The target is small ribosomal subunit protein bS6 from Desulfovibrionales, possibly one domain of it: MVNKYEALLLFHPEVGTDGRRETLDKFAGVINSQGGQIVEEDDWGKRTLAYPIQKVTRGHYVRLEFALEGTAVTELERRIRITDGIMKFLTVKLADNFEPQAEEAA

The starting binder is a nanobody: QVQLVESGGGLVQAGGSLRLSCAASGYTDSIFVMGWYRQAPGKERELVAGIYVPGGRPYYADSVKGRFTISRDNAKNTVYLQMNSLKPEDTAVYYCAANLSYENNGYYWGQGTQVTVSS

Residues are numbered sequentially along each chain, not by an antibody scheme. All structures and outcomes here come from computation, and no binding has been measured.

The site is mostly a β-sheet face. The target presents hydrophobic L8, L10, F89, L90 and V92, aromatic W44 and Y61, and charged K4, E6, R47 and K88, with a loop carrying L49, A50, Y51 and I53 alongside. All three CDRs and part of the binder's framework meet this surface. Each variant is compared with the baseline, the best design up to that point.

## Variant 1: F32Y

Binder F32, in CDR1, packs against target L8, Y61 and K88. The variant ranks far worse and cannot be placed reliably on the target. Tyrosine adds only a hydroxyl, so the likely problem is a snug, largely nonpolar niche with no room or partner for that group.

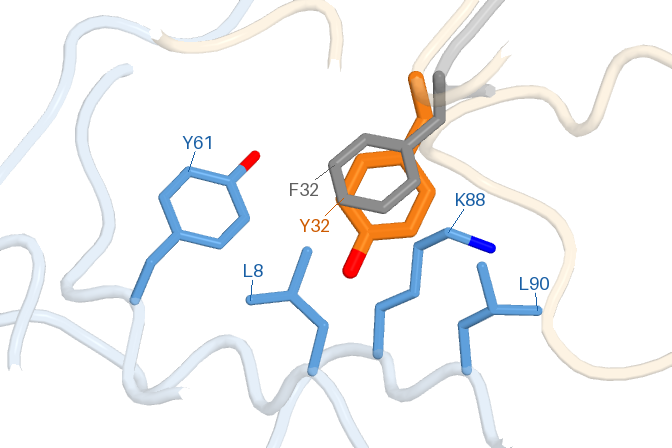
F32Y beside target L8, Y61, K88 and L90, with the old side chain gray, the new one orange and target residues blue. Only one of the repeated predictions is pictured each time, with dashes for its possible hydrogen bonds; only those that persist from model to model count as bonds in the text.

## Variant 2: G55P

G55, in CDR2, only grazes target R47. Proline ranks better and enters the baseline. It packs on target W44 and R47, while binder P54 gains contact with target A50 and a backbone hydrogen bond to Y61. Binder N104 loses its bond to the backbone of target F89. The ring probably both adds packing surface and steadies the loop.

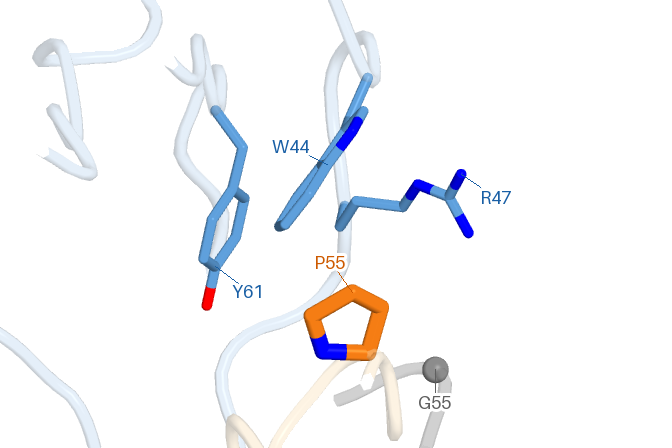
G55P with target W44, R47 and Y61.

## Variant 3: D29Q+S30F+Y52E

In CDR1, D29 brushes target A50 and Y51, and S30 rests on Y51. In CDR2, Y52 hydrogen-bonds to target E6 and packs on L8 and W44. The combination ranks far worse, with no dependable binding mode. Y52E is a plausible cause, since it removes a ring and would bring a negative charge toward target E6, but it is not tested alone.

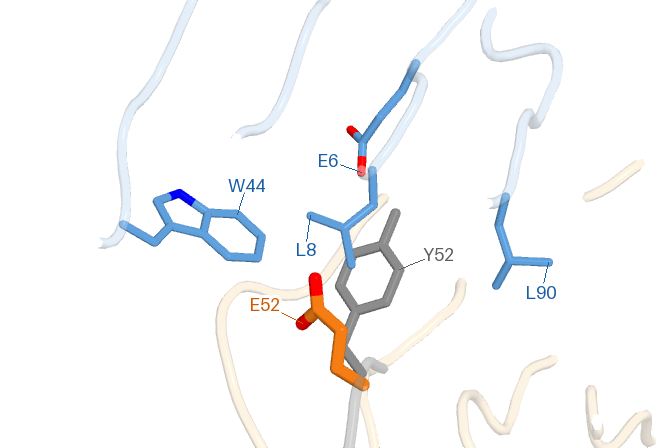
Y52E overlaid on the earlier design's pose, with target E6, L8, W44 and L90.

## Variant 4: F32I+Y52R+R57L

F32 contacts target L8, Y61, K88 and L90, and Y52 contacts E6, L8 and W44. R57, in CDR2, lies on target W44 near the like-charged R47. This variant ranks far worse, and its position on the target is uncertain. Losing two central aromatic rings may outweigh any charge pairing with E6 or relief of repulsion from R47.

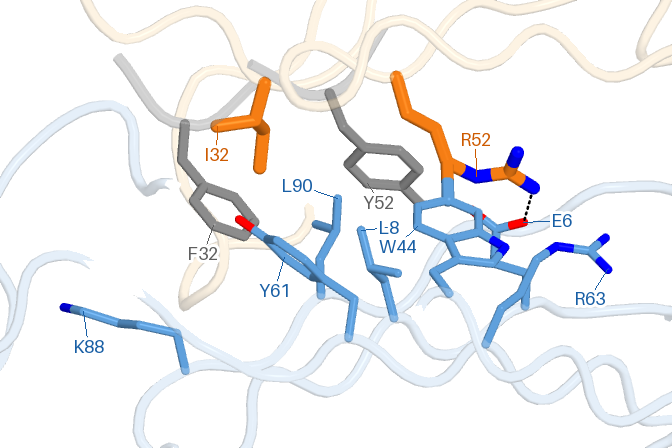
Y52R and F32I with target E6, L8, W44, Y61, R63, K88 and L90.

## Variant 5: V33W

V33, in CDR1, sits against target L90. With tryptophan the design ranks worse. The new ring reaches both L90 and V92, but the binder adopts a different pose, suggesting that the original arrangement cannot hold so much bulk.

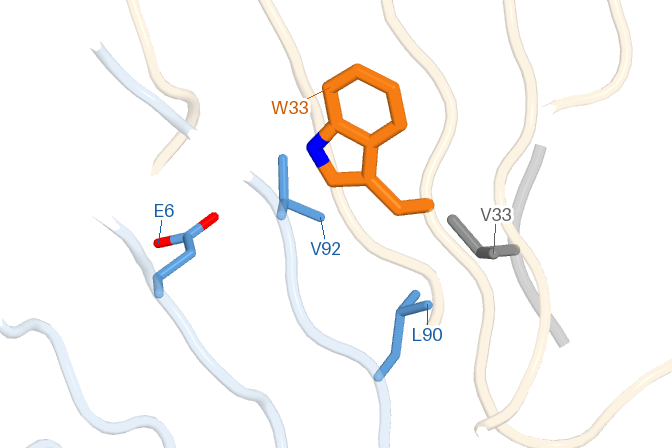
V33W with target E6, L90 and V92.

## Variant 6: S30G+R57K+N105E

S30 packs on target Y51, R57 lies on W44 near R47, and N105 in CDR3 has no consistent partner. Together the mutations rank better, and all three are carried forward. G30 only skims Y51, and K57 keeps both the W44 contact and the like-charged neighbor. E105 forms a salt bridge with target R81 and packs on F89. That bridge is an appealing explanation, but the gain belongs to the set.

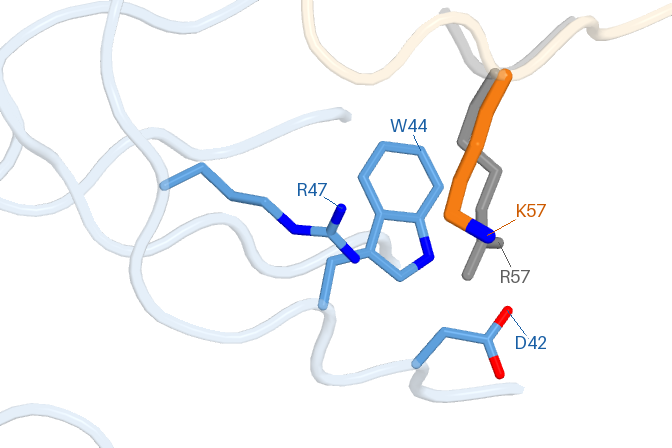
R57K with target D42, W44 and R47.

## Variant 7: S101G+Y107H

In CDR3, S101 packs on target Y51 and I53, while Y107 lightly touches L90 and V92. The pair ranks far worse. G101 now makes a backbone hydrogen bond with target F89, and H107 has no stable contact. Other contacts appear, including binder F32 on target F89, but binder N99 loses target K88 and L90, and binder P54 loses L49. The interface seems to rearrange at the expense of more useful contacts.

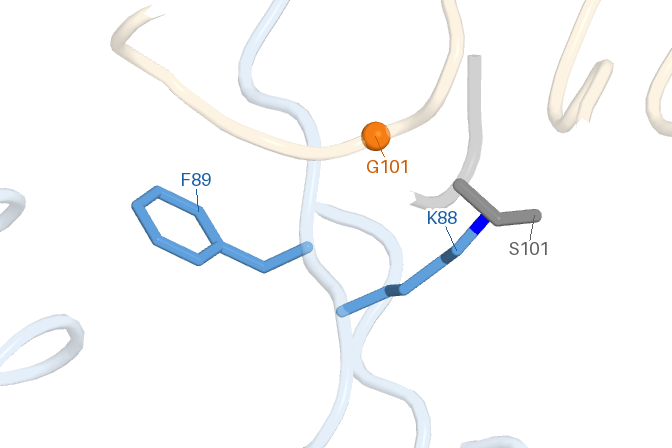
S101G with target K88 and F89, the old binder overlaid on the new pose.

## Variant 8: E103I

E103, in CDR3, hydrogen-bonds to target K88 through its backbone. The ranking is essentially unchanged, so the baseline stays. Isoleucine keeps the bond, which presumably explains why such a different side chain is tolerated.

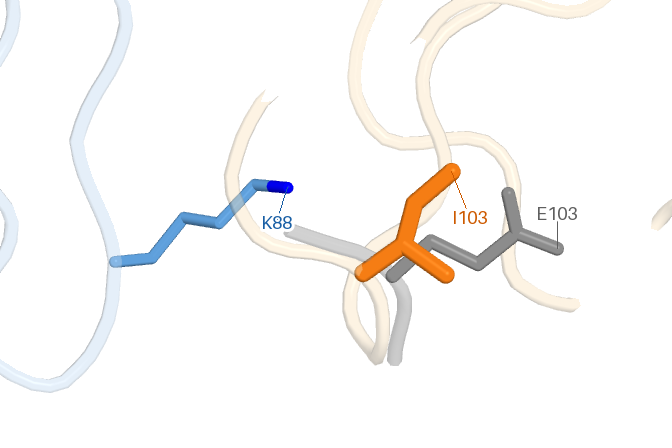
E103I with target K88.

## Variant 9: D29K

D29 now packs on target Y51. Reversing its charge ranks about level with the baseline and is not adopted. K29 only brushes target A50 and Y51, and binder S101 loses Y51. Neither the charge nor this edge packing appears to matter much.

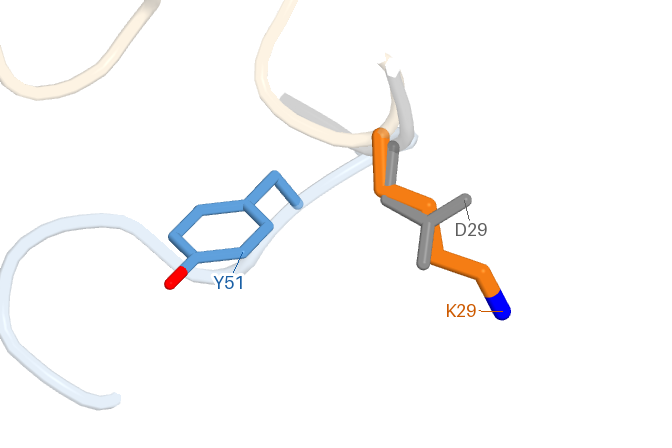
D29K with target Y51.

## Variant 10: G30N+Y52M

G30 skims target Y51, while Y52 bonds to E6 and packs on L8 and W44. The result ranks far worse, with no trustworthy pose. Methionine is hydrophobic but has neither tyrosine's flat ring nor its hydroxyl, which could explain the drop, although G30N may contribute.

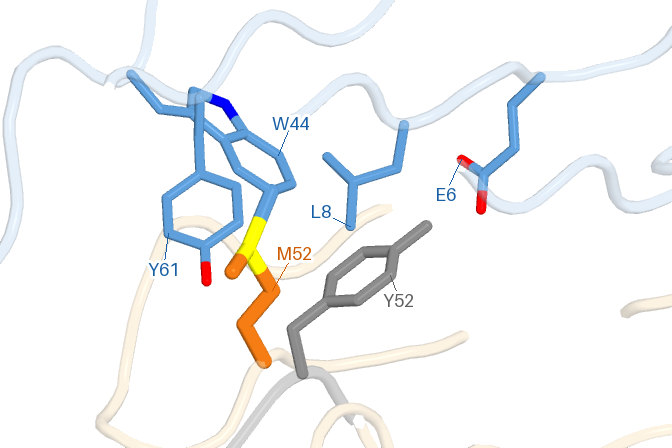
Y52M with target E6, L8, W44 and Y61.

## Variant 11: V33M+N99M+E105G

V33 touches target L90. N99, in CDR3, hydrogen-bonds to target K88 and also packs on L90, and E105 engages R81 and F89. Changing all three ranks far worse and leaves the docking unresolved. Two polar interactions are removed, and two longer side chains may crowd L90; these effects cannot be separated here.

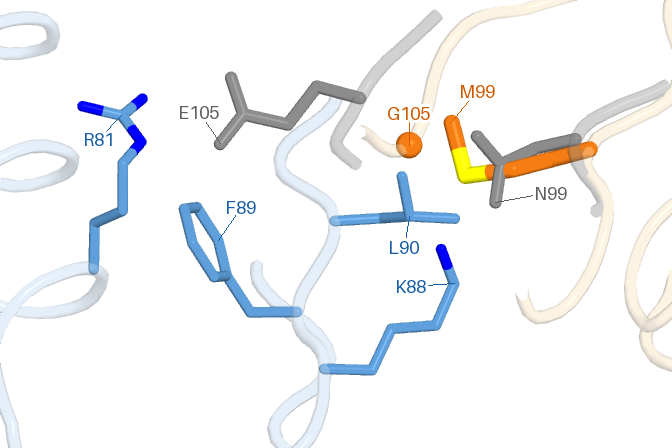
N99M and E105G overlaid on the earlier design's pose, with target R81, K88, F89 and L90.

## Variant 12: L100I

L100, in CDR3, makes a backbone hydrogen bond to target K88. Isoleucine ranks about the same and is not kept. The bond survives, binder E105 picks up target L90, and binder S101 loses target Y51. A conservative swap probably costs little because the contact is through the main chain.

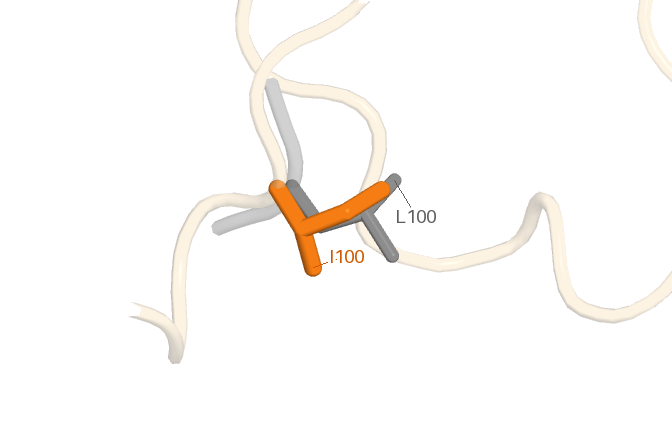
L100I, with no target residue close enough to draw.

## Variant 13: N99L

N99 bonds to target K88 and packs on L90. This single mutation ranks far worse, and no convincing pose emerges. Leucine is similar in size but cannot accept a hydrogen bond from lysine, so the amide seems important, whether for K88 or for shaping CDR3. Its loss could also account for variant 11.

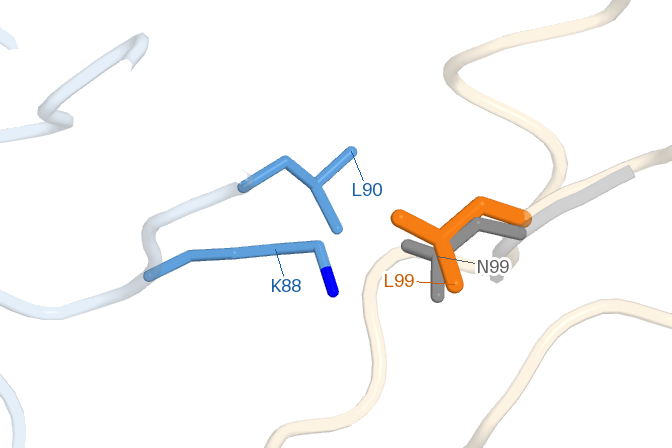
N99L overlaid on the earlier design's pose, with target K88 and L90.

## Variant 14: Y102G

Y102, in CDR3, packs against target Y51. Removing the side chain makes no clear difference to the ranking, and the baseline keeps tyrosine. G102 has no lasting target contact, so this aromatic pairing looks dispensable.

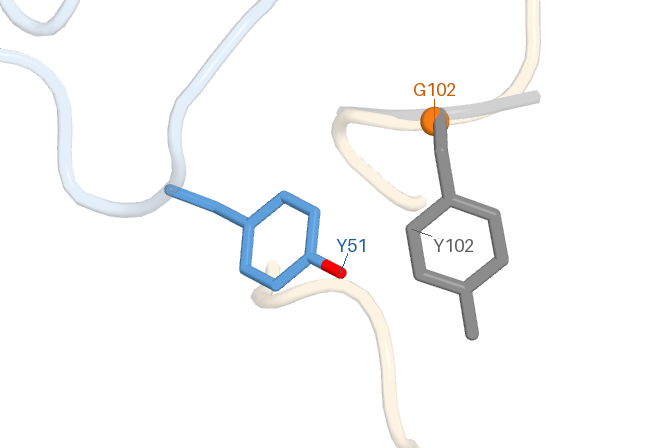
Y102G with target Y51.

## Variant 15: I31V

I31, in CDR1, has no regular contact with the target. The variant ranks on a par with the baseline and is set aside. V31 likewise finds no partner, which fits the neutral result. Elsewhere, binder S101 loses target Y51 and binder E105 approaches the like-charged target E77.

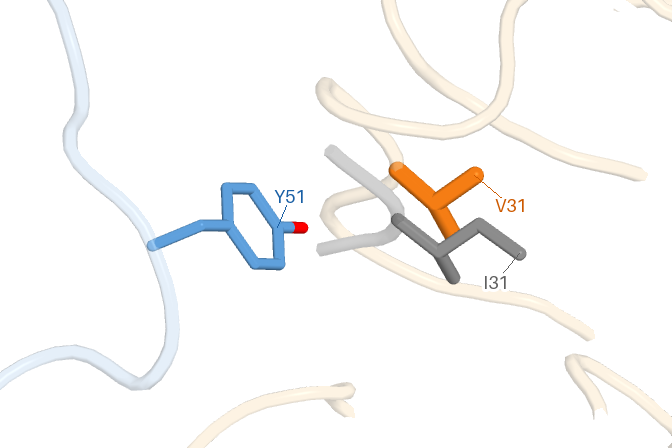
I31V with target Y51.

## Variant 16: P55A

P55 packs on target W44 and R47. Alanine ranks far worse. It keeps W44 but loses R47, and although binder Y52 gains packing on target E6, binder P54, Y59 and N99 lose their packing on target A50, E6 and L90, respectively. With variant 2, this suggests that proline organizes the interface beyond its own contacts.

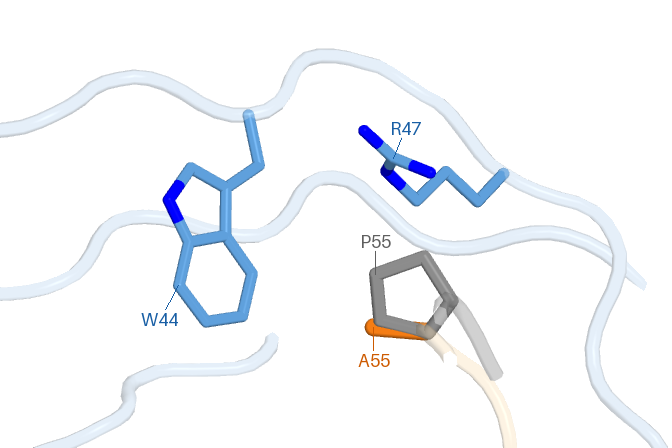
P55A with target W44 and R47.

## Variant 17: Y59N+N104P+E105R

Y59, in CDR2, packs on target E6 and V92. N104, in CDR3, has a backbone hydrogen bond to target K88, and E105 engages R81 and F89. The trio ranks about the same and is not carried forward. N59 hydrogen-bonds to and packs on E6, and binder Y52 adds packing there, while P104 and R105 make no persistent contacts. Either the gains at E6 offset the losses, or the R81 salt bridge is worth less than it looks.

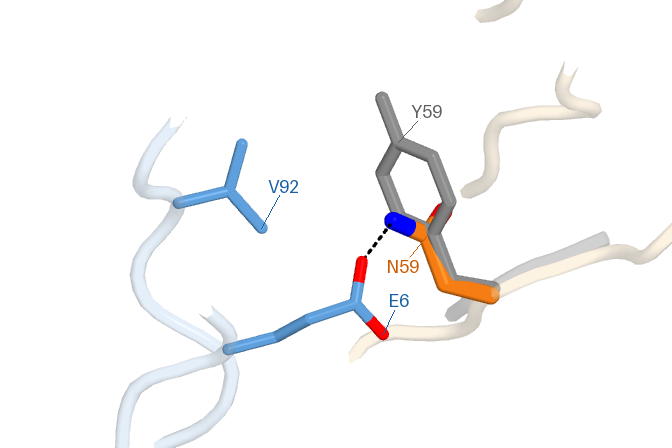
Y59N with target E6 and V92.

## Variant 18: K57R+S101A+E105N

K57 lies on target W44 near R47, S101 contacts Y51 and I53, and E105 contacts R81 and F89. This set, which restores two starting residues, ranks worse. R57 behaves much like lysine, A101 keeps only I53, and N105 just grazes R81. Binder P55, N99 and Y102 also lose packing on target R47, L90 and Y51, respectively. The cost may be spread over several small losses.

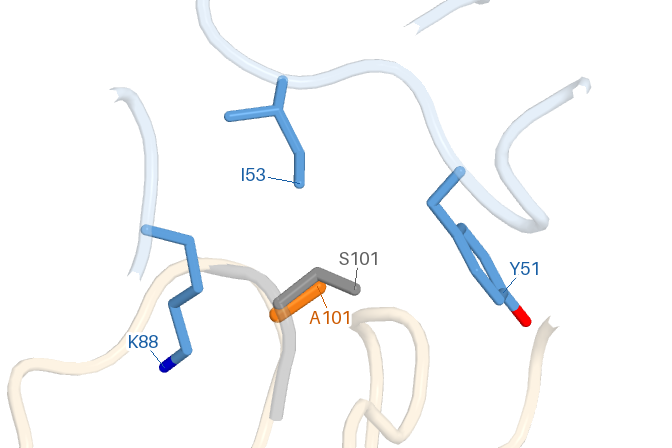
S101A with target Y51, I53 and K88.

## Variant 19: V33A+P54A

V33 packs on target L90. P54, in CDR2, packs on target L49 and A50 and makes a backbone hydrogen bond to Y61. The double mutant ranks better and becomes the baseline. A33 only brushes L90, and A54 keeps L49 and A50 but loses the hydrogen bond. Binder P55 gains target Y61, and packing on target E6 passes from binder Y59 to Y52. Smaller side chains may let CDR2 settle more closely, though neither mutation is tested alone.

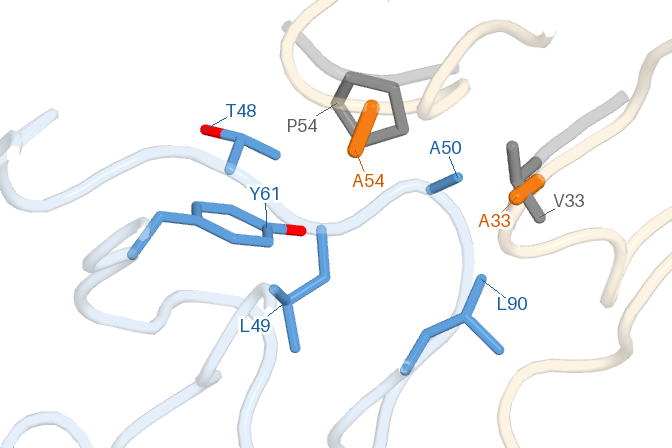
P54A and V33A with target T48, L49, A50, Y61 and L90.

## The resulting design

The best design overall is variant 19: QVQLVESGGGLVQAGGSLRLSCAASGYTDGIFAMGWYRQAPGKERELVAGIYVAPGKPYYADSVKGRFTISRDNAKNTVYLQMNSLKPEDTAVYYCAANLSYENEGYYWGQGTQVTVSS

It carries S30G+V33A+P54A+G55P+R57K+N105E, ranks far better than the start, and has a confidently predicted interface.

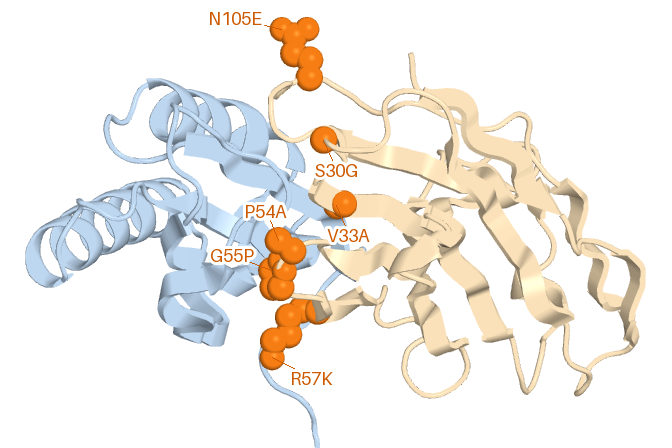
The final complex, with the target pale blue, the binder pale orange and side chains that differ from the start as orange spheres.

## What the target wants

The predictions favor three anchors, each supported by single mutations: binder F32 among target L8, Y61, K88 and L90; P55 against target W44, R47 and Y61; and the N99 amide at target K88. They also favor binder Y52, with its ring on target L8 and W44 and its hydroxyl toward E6, though every replacement there comes with other mutations.

Around this core, the best model has alanines at binder positions 33 and 54, and S101 on target I53; both variants that change S101 rank lower, neither in isolation. Binder L100 and E103 hold target K88 through their backbones. Framework D62 forms a salt bridge with target K4 and a backbone bond with L94, but its importance is untested. Binder positions 29, 31, 100, 102 and 103 tolerate the substitutions tried, and the E105 bridge to target R81 is absent from the final interface.

The predictions argue against a hydroxyl at binder position 32, bulk at 33, alanine or glycine at 55, and a hydrophobic replacement at 99. They favor a close central fit with its polar partners satisfied over simply adding contact area.